# Mutating a minibinder against a cyanobacterial ACT domain-containing protein

Target, an ACT domain-containing protein from Cyanophyceae: MRQLLIQVPRGQGSQVLALAKQHRGANLTQIEAKSPEDAVDLVIAHVPNRQVEGLLDALETLPDLRLL

Starting binder: EESTARFTINGGEAEVTIRIRRIGDGYQIEFDIRYTYDHGDKPSTMEFKAITIFNPDDDDDDDDDEITEDDIRDVMNTIINAAVRFIALLIEE

The two are predicted to dock like this:
């Protein structure tokens, strides 16, 4: 399995979780990160190596997504 | 159940509060992380709220449905490392 750390704008973390779940993601974590300047969602997903490319392709539809 | 721990990370201090609840067939672990750091000669505080959902019943592992203290520690460490990684990247920008 490969660990992915995904940053999206606040409110989009649930969409990332759903997509990761569809790609056999495990140990899914959603983090609401708040700083004085920014508010984002961070998602930690452990995805089988064979599913990583498919998940990344699905995530391309989300605006302002960063893979950390 | 709730507990609090403090850590020093990247020269800053993190305070982590953990709450554990049983939700259906698994567990929900809620982490509140308050991280205080000195970048740019000003103390700043970031807050992270993390929710982890365990799904032990879908794994054909040894089928231990109960979460252990080591499992909680492992999840906590993973979340803290992710938060630290995010903070480090944010600061570099």

All structures and binding outcomes here come from computation, not from measurement.

1. Problem: How does A50R+I51T+A82S, in the binder's strand 4 and helix 1, compare with the starting design? Solution: The calculation disfavors it, and it is dropped. Originally, binder Ala50 packs against target Ile31, Ile51 shares a backbone hydrogen bond with target Gln30, and Ala82 meets target Leu5 and Ile44. Polar replacements may suit these greasy patches poorly, but the mutant cannot be placed reliably, and no mutation can be singled out.

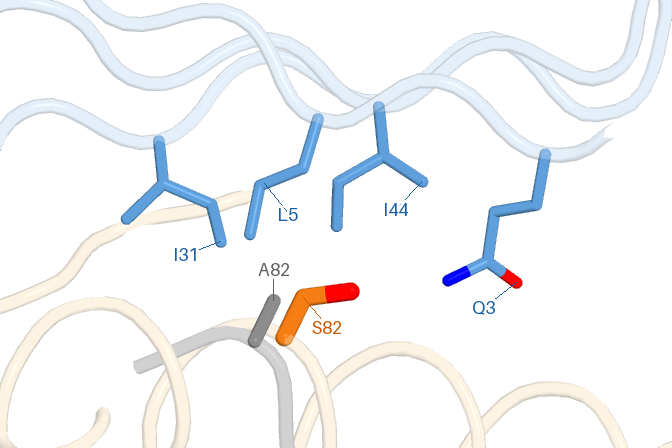
A82S near target Gln3, Leu5, Ile31 and Ile44, with the old side chain gray, the new one orange and target residues blue. Here and below, any dashes link polar atoms that lie close in one sampled model; the text counts only contacts that most of the models share.

2. Problem: What does T45V+F48D+R85E do to the starting design? Solution: The predicted effect is negative. Binder Thr45 only grazes the target, but Phe48 covers target Ile31, Ala33 and Leu42, while Arg85 rests on target Leu5 and hydrogen-bonds to the Leu68 backbone. The mutant's binding geometry is uncertain; acidic groups plausibly replace neither the ring nor the hydrogen-bond donor.

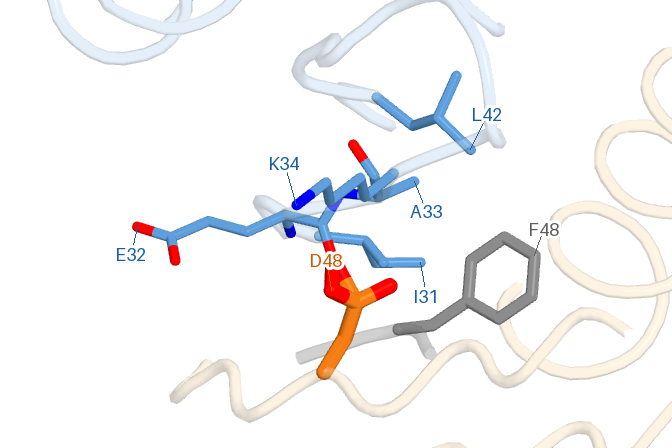
F48D beside target Ile31, Ala33 and Leu42.

3. Problem: How does F48V fare alone? Solution: It is predicted to be deleterious. No dependable arrangement emerges, but valine is probably too short to cover the target's Ile31, Ala33 and Leu42 as phenylalanine does. Being hydrophobic seems insufficient here.

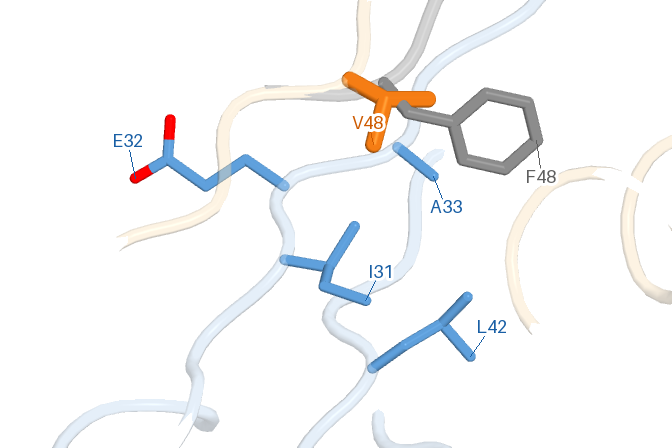
F48V with target Ile31, Ala33 and Leu42.

4. Problem: What about F48L+I79V+L90Y? Solution: The predicted effect is neutral, so the starting design stays. Besides Phe48, this changes binder Ile79, which lies against target Thr29, and Leu90, which brushes target Ser35. Leucine may preserve more hydrophobic bulk than valine at position 48, though the accompanying mutations and an unreliable model leave that open.

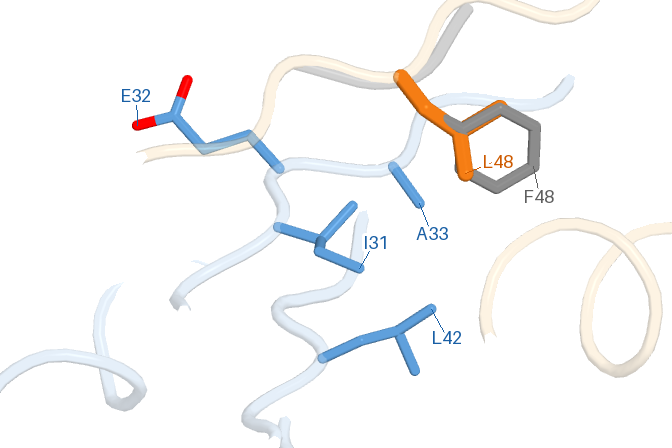
F48L near target Ile31, Ala33 and Leu42.

5. Problem: What follows from M46F in strand 4? Solution: The modelled interface improves, and this mutant becomes the best design so far. Binder Met46 packs against target Ser35, whereas phenylalanine also reaches Pro36. Aromatic rings often stack well on proline, which may explain the gain.

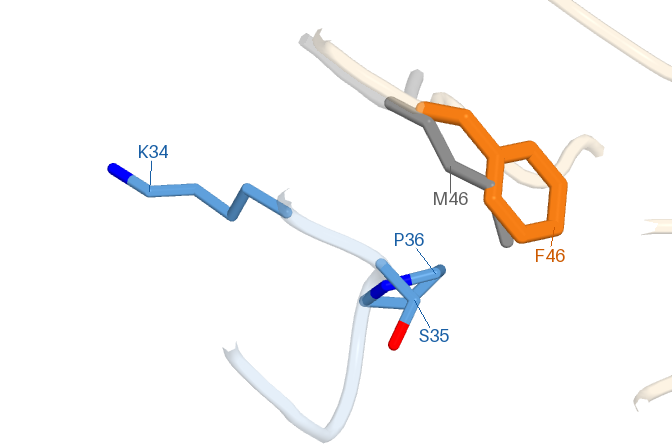
M46F beside target Lys34, Ser35 and Pro36.

6. Problem: How does E47R+A50L+E93P compare with the M46F design? Solution: It is strongly disfavored by the calculation. Beforehand, binder Glu47 pairs its backbone with target Lys34, Ala50 touches target Ile31, and Glu93 forms a salt bridge with target Arg66. Crowding by leucine, repulsion between arginine and Lys34, or the missing acid could each contribute, but the mutant has no trustworthy structure to consult.

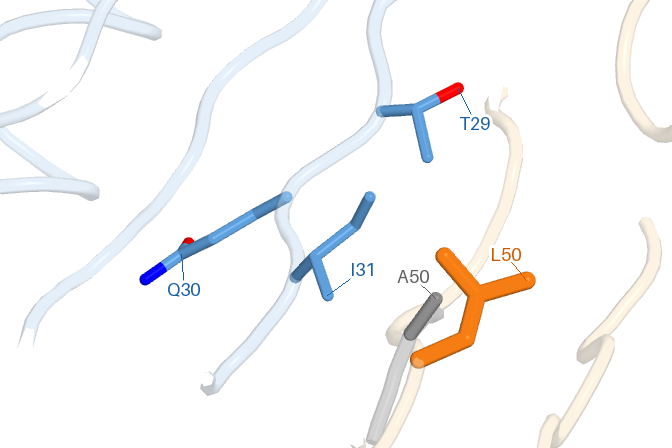
A50L with target Thr29, Gln30 and Ile31.

7. Problem: What is the effect of R21K+E47T+I79V? Solution: It is predicted to be neutral and is not kept. Binder position 21 makes no lasting contact either way, Thr47 retains the backbone bond to target Lys34, and Val79 trades packing on target Thr29 for light contact with Thr29, Ile31 and Ile44. Binder Glu93 loses its salt bridge to target Arg66, suggesting that this pair is dispensable.

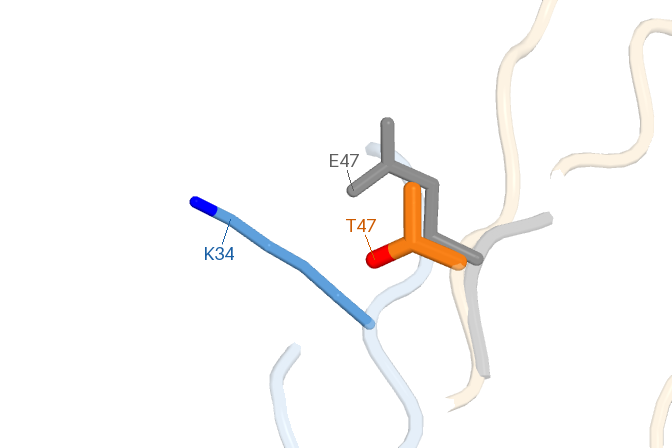
E47T next to target Lys34.

8. Problem: What happens with F46L? Solution: The modelled interface deteriorates sharply. The ring that lay against target Ser35 and Pro36 is gone, and the binder can no longer be positioned with confidence. Since methionine also does less well than phenylalanine, this loop appears to prefer a flat aromatic face.

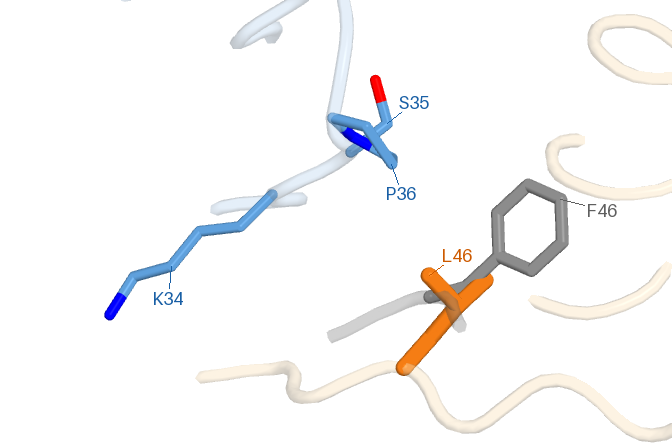
F46L near target Lys34, Ser35 and Pro36.

9. Problem: How does E47M fare? Solution: The calculation shows essentially no change, and Glu47 stays. Methionine keeps the hydrogen bond to target Lys34. That bond joins the two backbones, which probably explains why the side chain's charge can go.

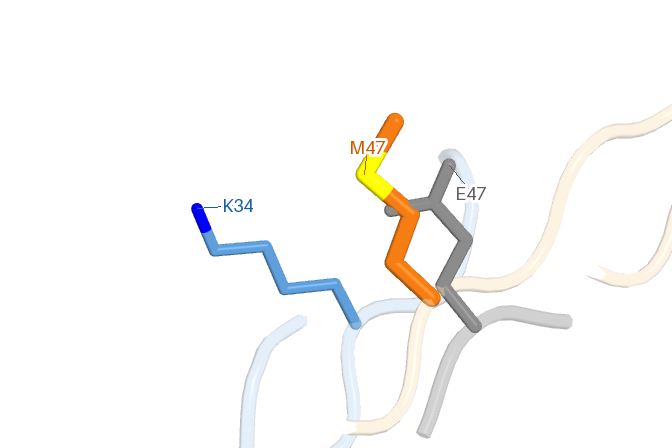
E47M beside target Lys34.

10. Problem: What does S44H+F48K+F86Y do? Solution: The predicted effect is strongly negative. Binder Ser44 only skims target Pro36, but Phe48 and Phe86 both pack against target Ala33 and Leu42, with Phe86 also reaching Gln7 and Val40. Burying lysine or a hydroxyl there could be costly, although the uncertain complex cannot show which mutation matters.

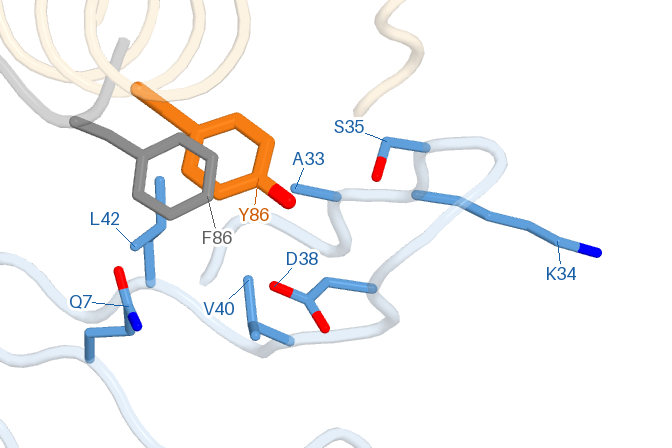
F86Y among target Gln7, Ala33, Val40 and Leu42.

11. Problem: What comes of A50F alone? Solution: It is predicted to be highly deleterious. Binder Ala50 sits against target Ile31, between binder residues that pair with the target's backbone. No credible docking results, but a bulky ring might push the strands apart, consistent with the setbacks in mutants carrying arginine or leucine here.

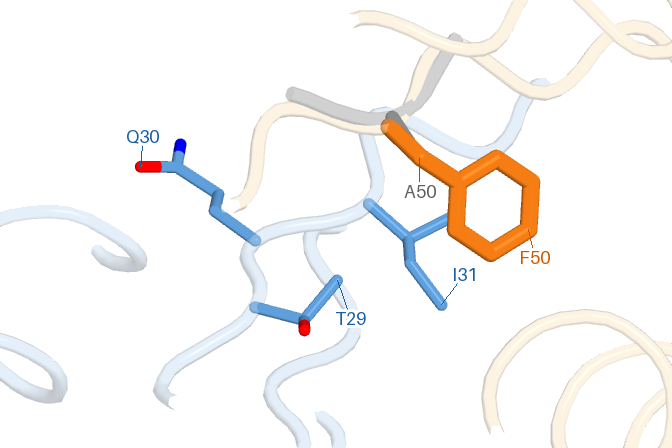
A50F with target Thr29, Gln30 and Ile31.

12. Problem: How does D41G+T45I+E47T compare with the best design so far? Solution: The predicted effect is neutral, leaving M46F the only mutation retained. Binder loop position 41 still lacks a stable contact, Ile45 grazes target Lys34 through Pro36 as threonine does, and Thr47 preserves the backbone pairing. These side chains seem peripheral.

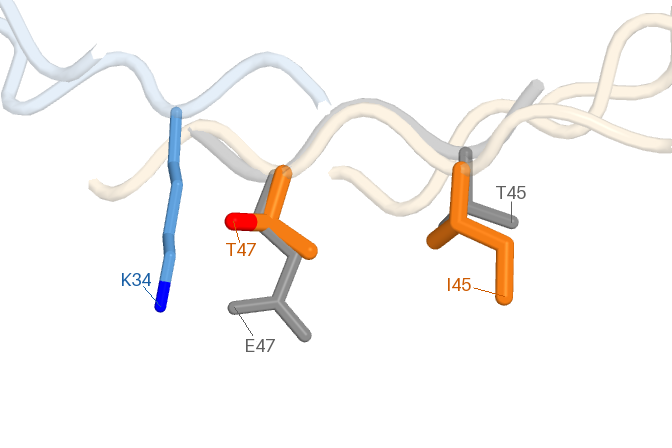
E47T and T45I near target Lys34.

13. Problem: What is the outcome of F86W in helix 1? Solution: The modelled interface improves greatly, and the mutation is carried forward. Tryptophan keeps phenylalanine's contacts with target Ala33, Val40 and Leu42, gives up Gln7, and adds Lys34 and Ser35. Its broader ring probably fills this surface better. Farther along the interface, binder Ile53 gains a backbone hydrogen bond with target Leu28, extending the strand pairing.

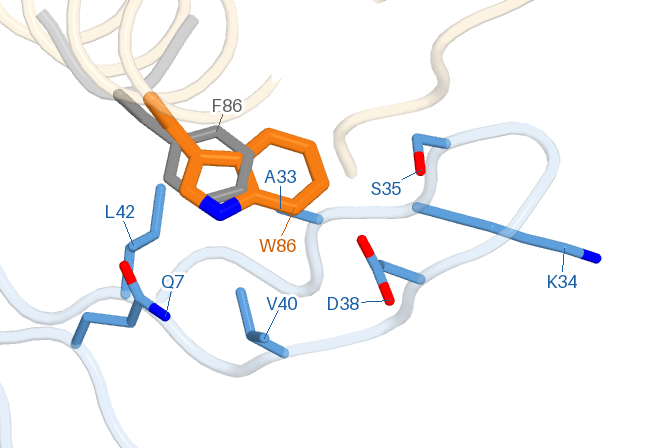
F86W among target Ala33, Lys34, Ser35, Val40 and Leu42.

14. Problem: What does E47T+F54Y+D71Q do on this background? Solution: The calculation favors it, making it the best design so far. Binder Thr47 keeps its backbone bond, and position 71 has no persistent target contact before or after. Tyr54 packs against target Asn27 as phenylalanine does, while binder Asn55 gains a backbone hydrogen bond to Asn27. This mutant alone cannot apportion the credit.

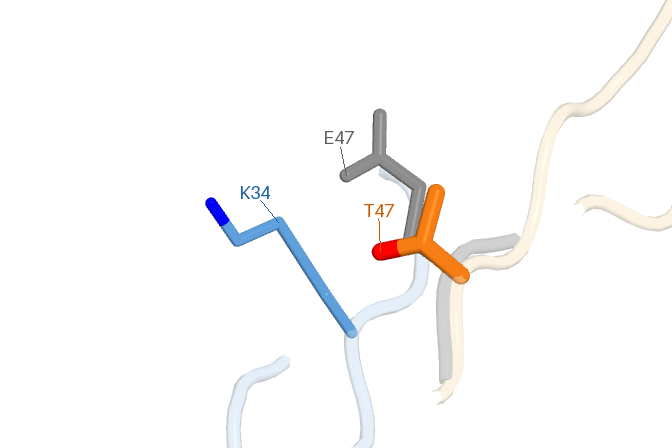
E47T alongside target Lys34.

15. Problem: What happens with the reversion Y54F? Solution: The predicted effect is negative, so tyrosine stays. Phenylalanine now only brushes target Asn27, and binder Asn55 loses its hydrogen bond. This isolates a contribution from Tyr54, whose hydroxyl may help seat the strand's end against a polar neighbor.

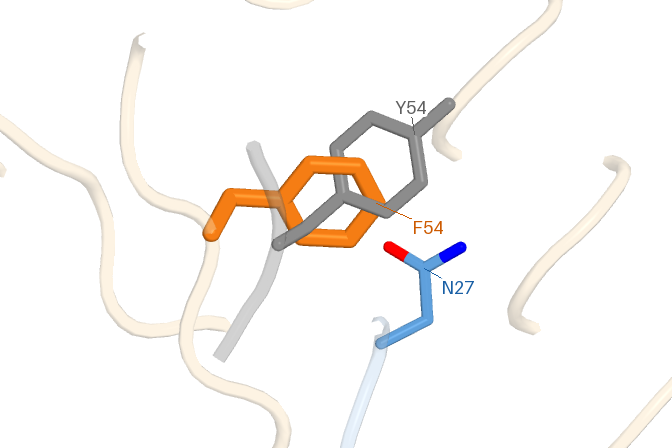
Y54F beside target Asn27.

16. Problem: How does E1D, at the binder's N-terminus, fare? Solution: It is predicted to be beneficial and is kept. Neither acid makes steady contact with the target, so the contacts do not explain the gain.

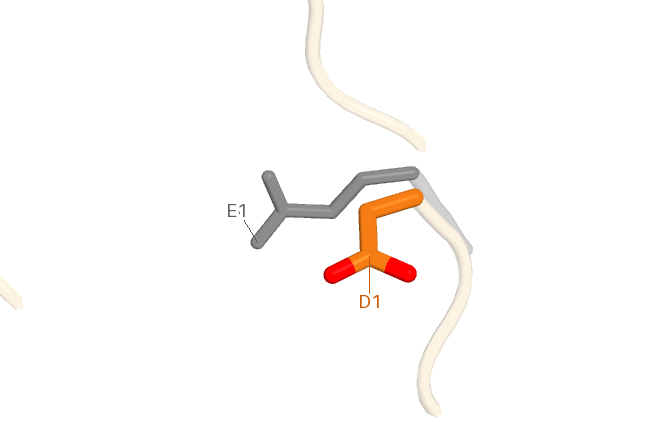
E1D, with no target residue close enough to draw.

17. Problem: What is the effect of T78D+I79V+E93Q? Solution: The modelled interface improves, and all are retained. Binder position 78 exchanges packing on target Ile44 for a hydrogen bond to Gln3, whose amide suits a carboxylate partner. Val79 sits more loosely near target Thr29, and position 93 makes no stable contact in either form. Binder Arg85 regains target Leu5, and Trp86 reaches target Asp38. The new hydrogen bond may help, but no mutant isolates it.

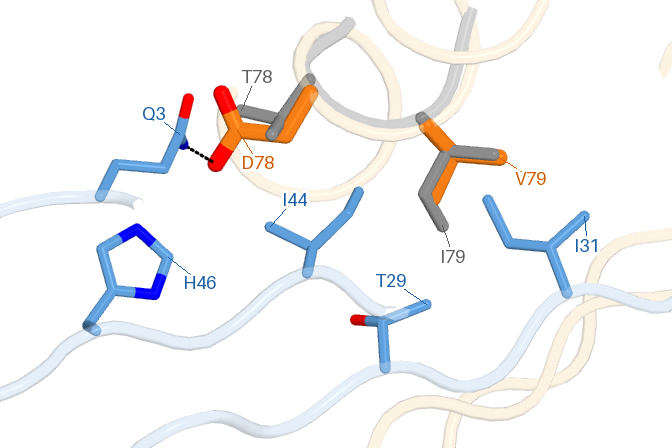
T78D and I79V near target Gln3, Thr29, Ile31, Ile44 and His46.

The best design overall carries E1D+M46F+E47T+F54Y+D71Q+T78D+I79V+F86W+E93Q. It is strongly favored over the start by the calculation, and its interface is predicted with confidence.

Final binder: DESTARFTINGGEAEVTIRIRRIGDGYQIEFDIRYTYDHGDKPSTFTFKAITIYNPDDDDDDDDDEITEDQIRDVMNDVINAAVRWIALLIEQ

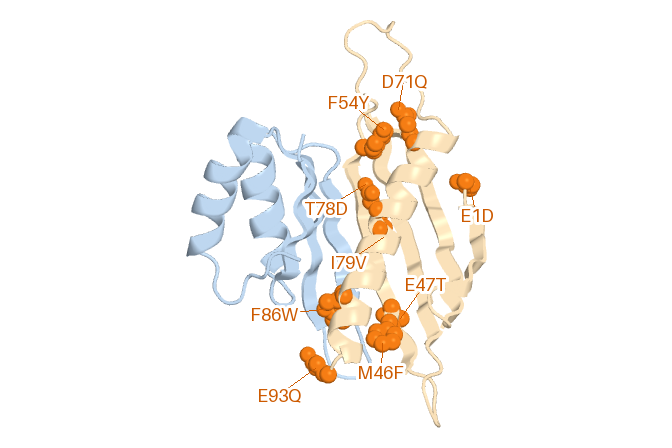
The final complex, with the target pale blue, the binder pale orange and side chains that differ from the start as orange spheres.

For this target, the predictions favor a paired strand with a helix packed alongside. Binder positions 47, 49, 51 and 53 bond through their backbones to target Lys34, Glu32, Gln30 and Leu28, and position 47 accepts glutamate, threonine or methionine. Binder Thr52 and Asn55 add hydrogen bonds to target Thr29 and Asn27.

Aromatic side chains are favored at binder positions 46 (phenylalanine on target Ser35 and Pro36), 48 (phenylalanine on target Ile31 and Ala33), 54 (tyrosine on target Asn27) and especially 86 (tryptophan spanning target Ala33, Val40, Leu42 and the adjoining loop). Position 50 appears to need a small residue such as alanine. On the helix, the best design sets Ala82 against target Leu5 and Ile44, Arg85 and Leu89 against target Leu68, and Asp78 beside target Gln3, though none of these is tested alone.

The predictions argue against leucine at binder position 46, valine at 48 and bulk at 50. Charge at 48 also looks unfavorable, although it appears only in combined mutants.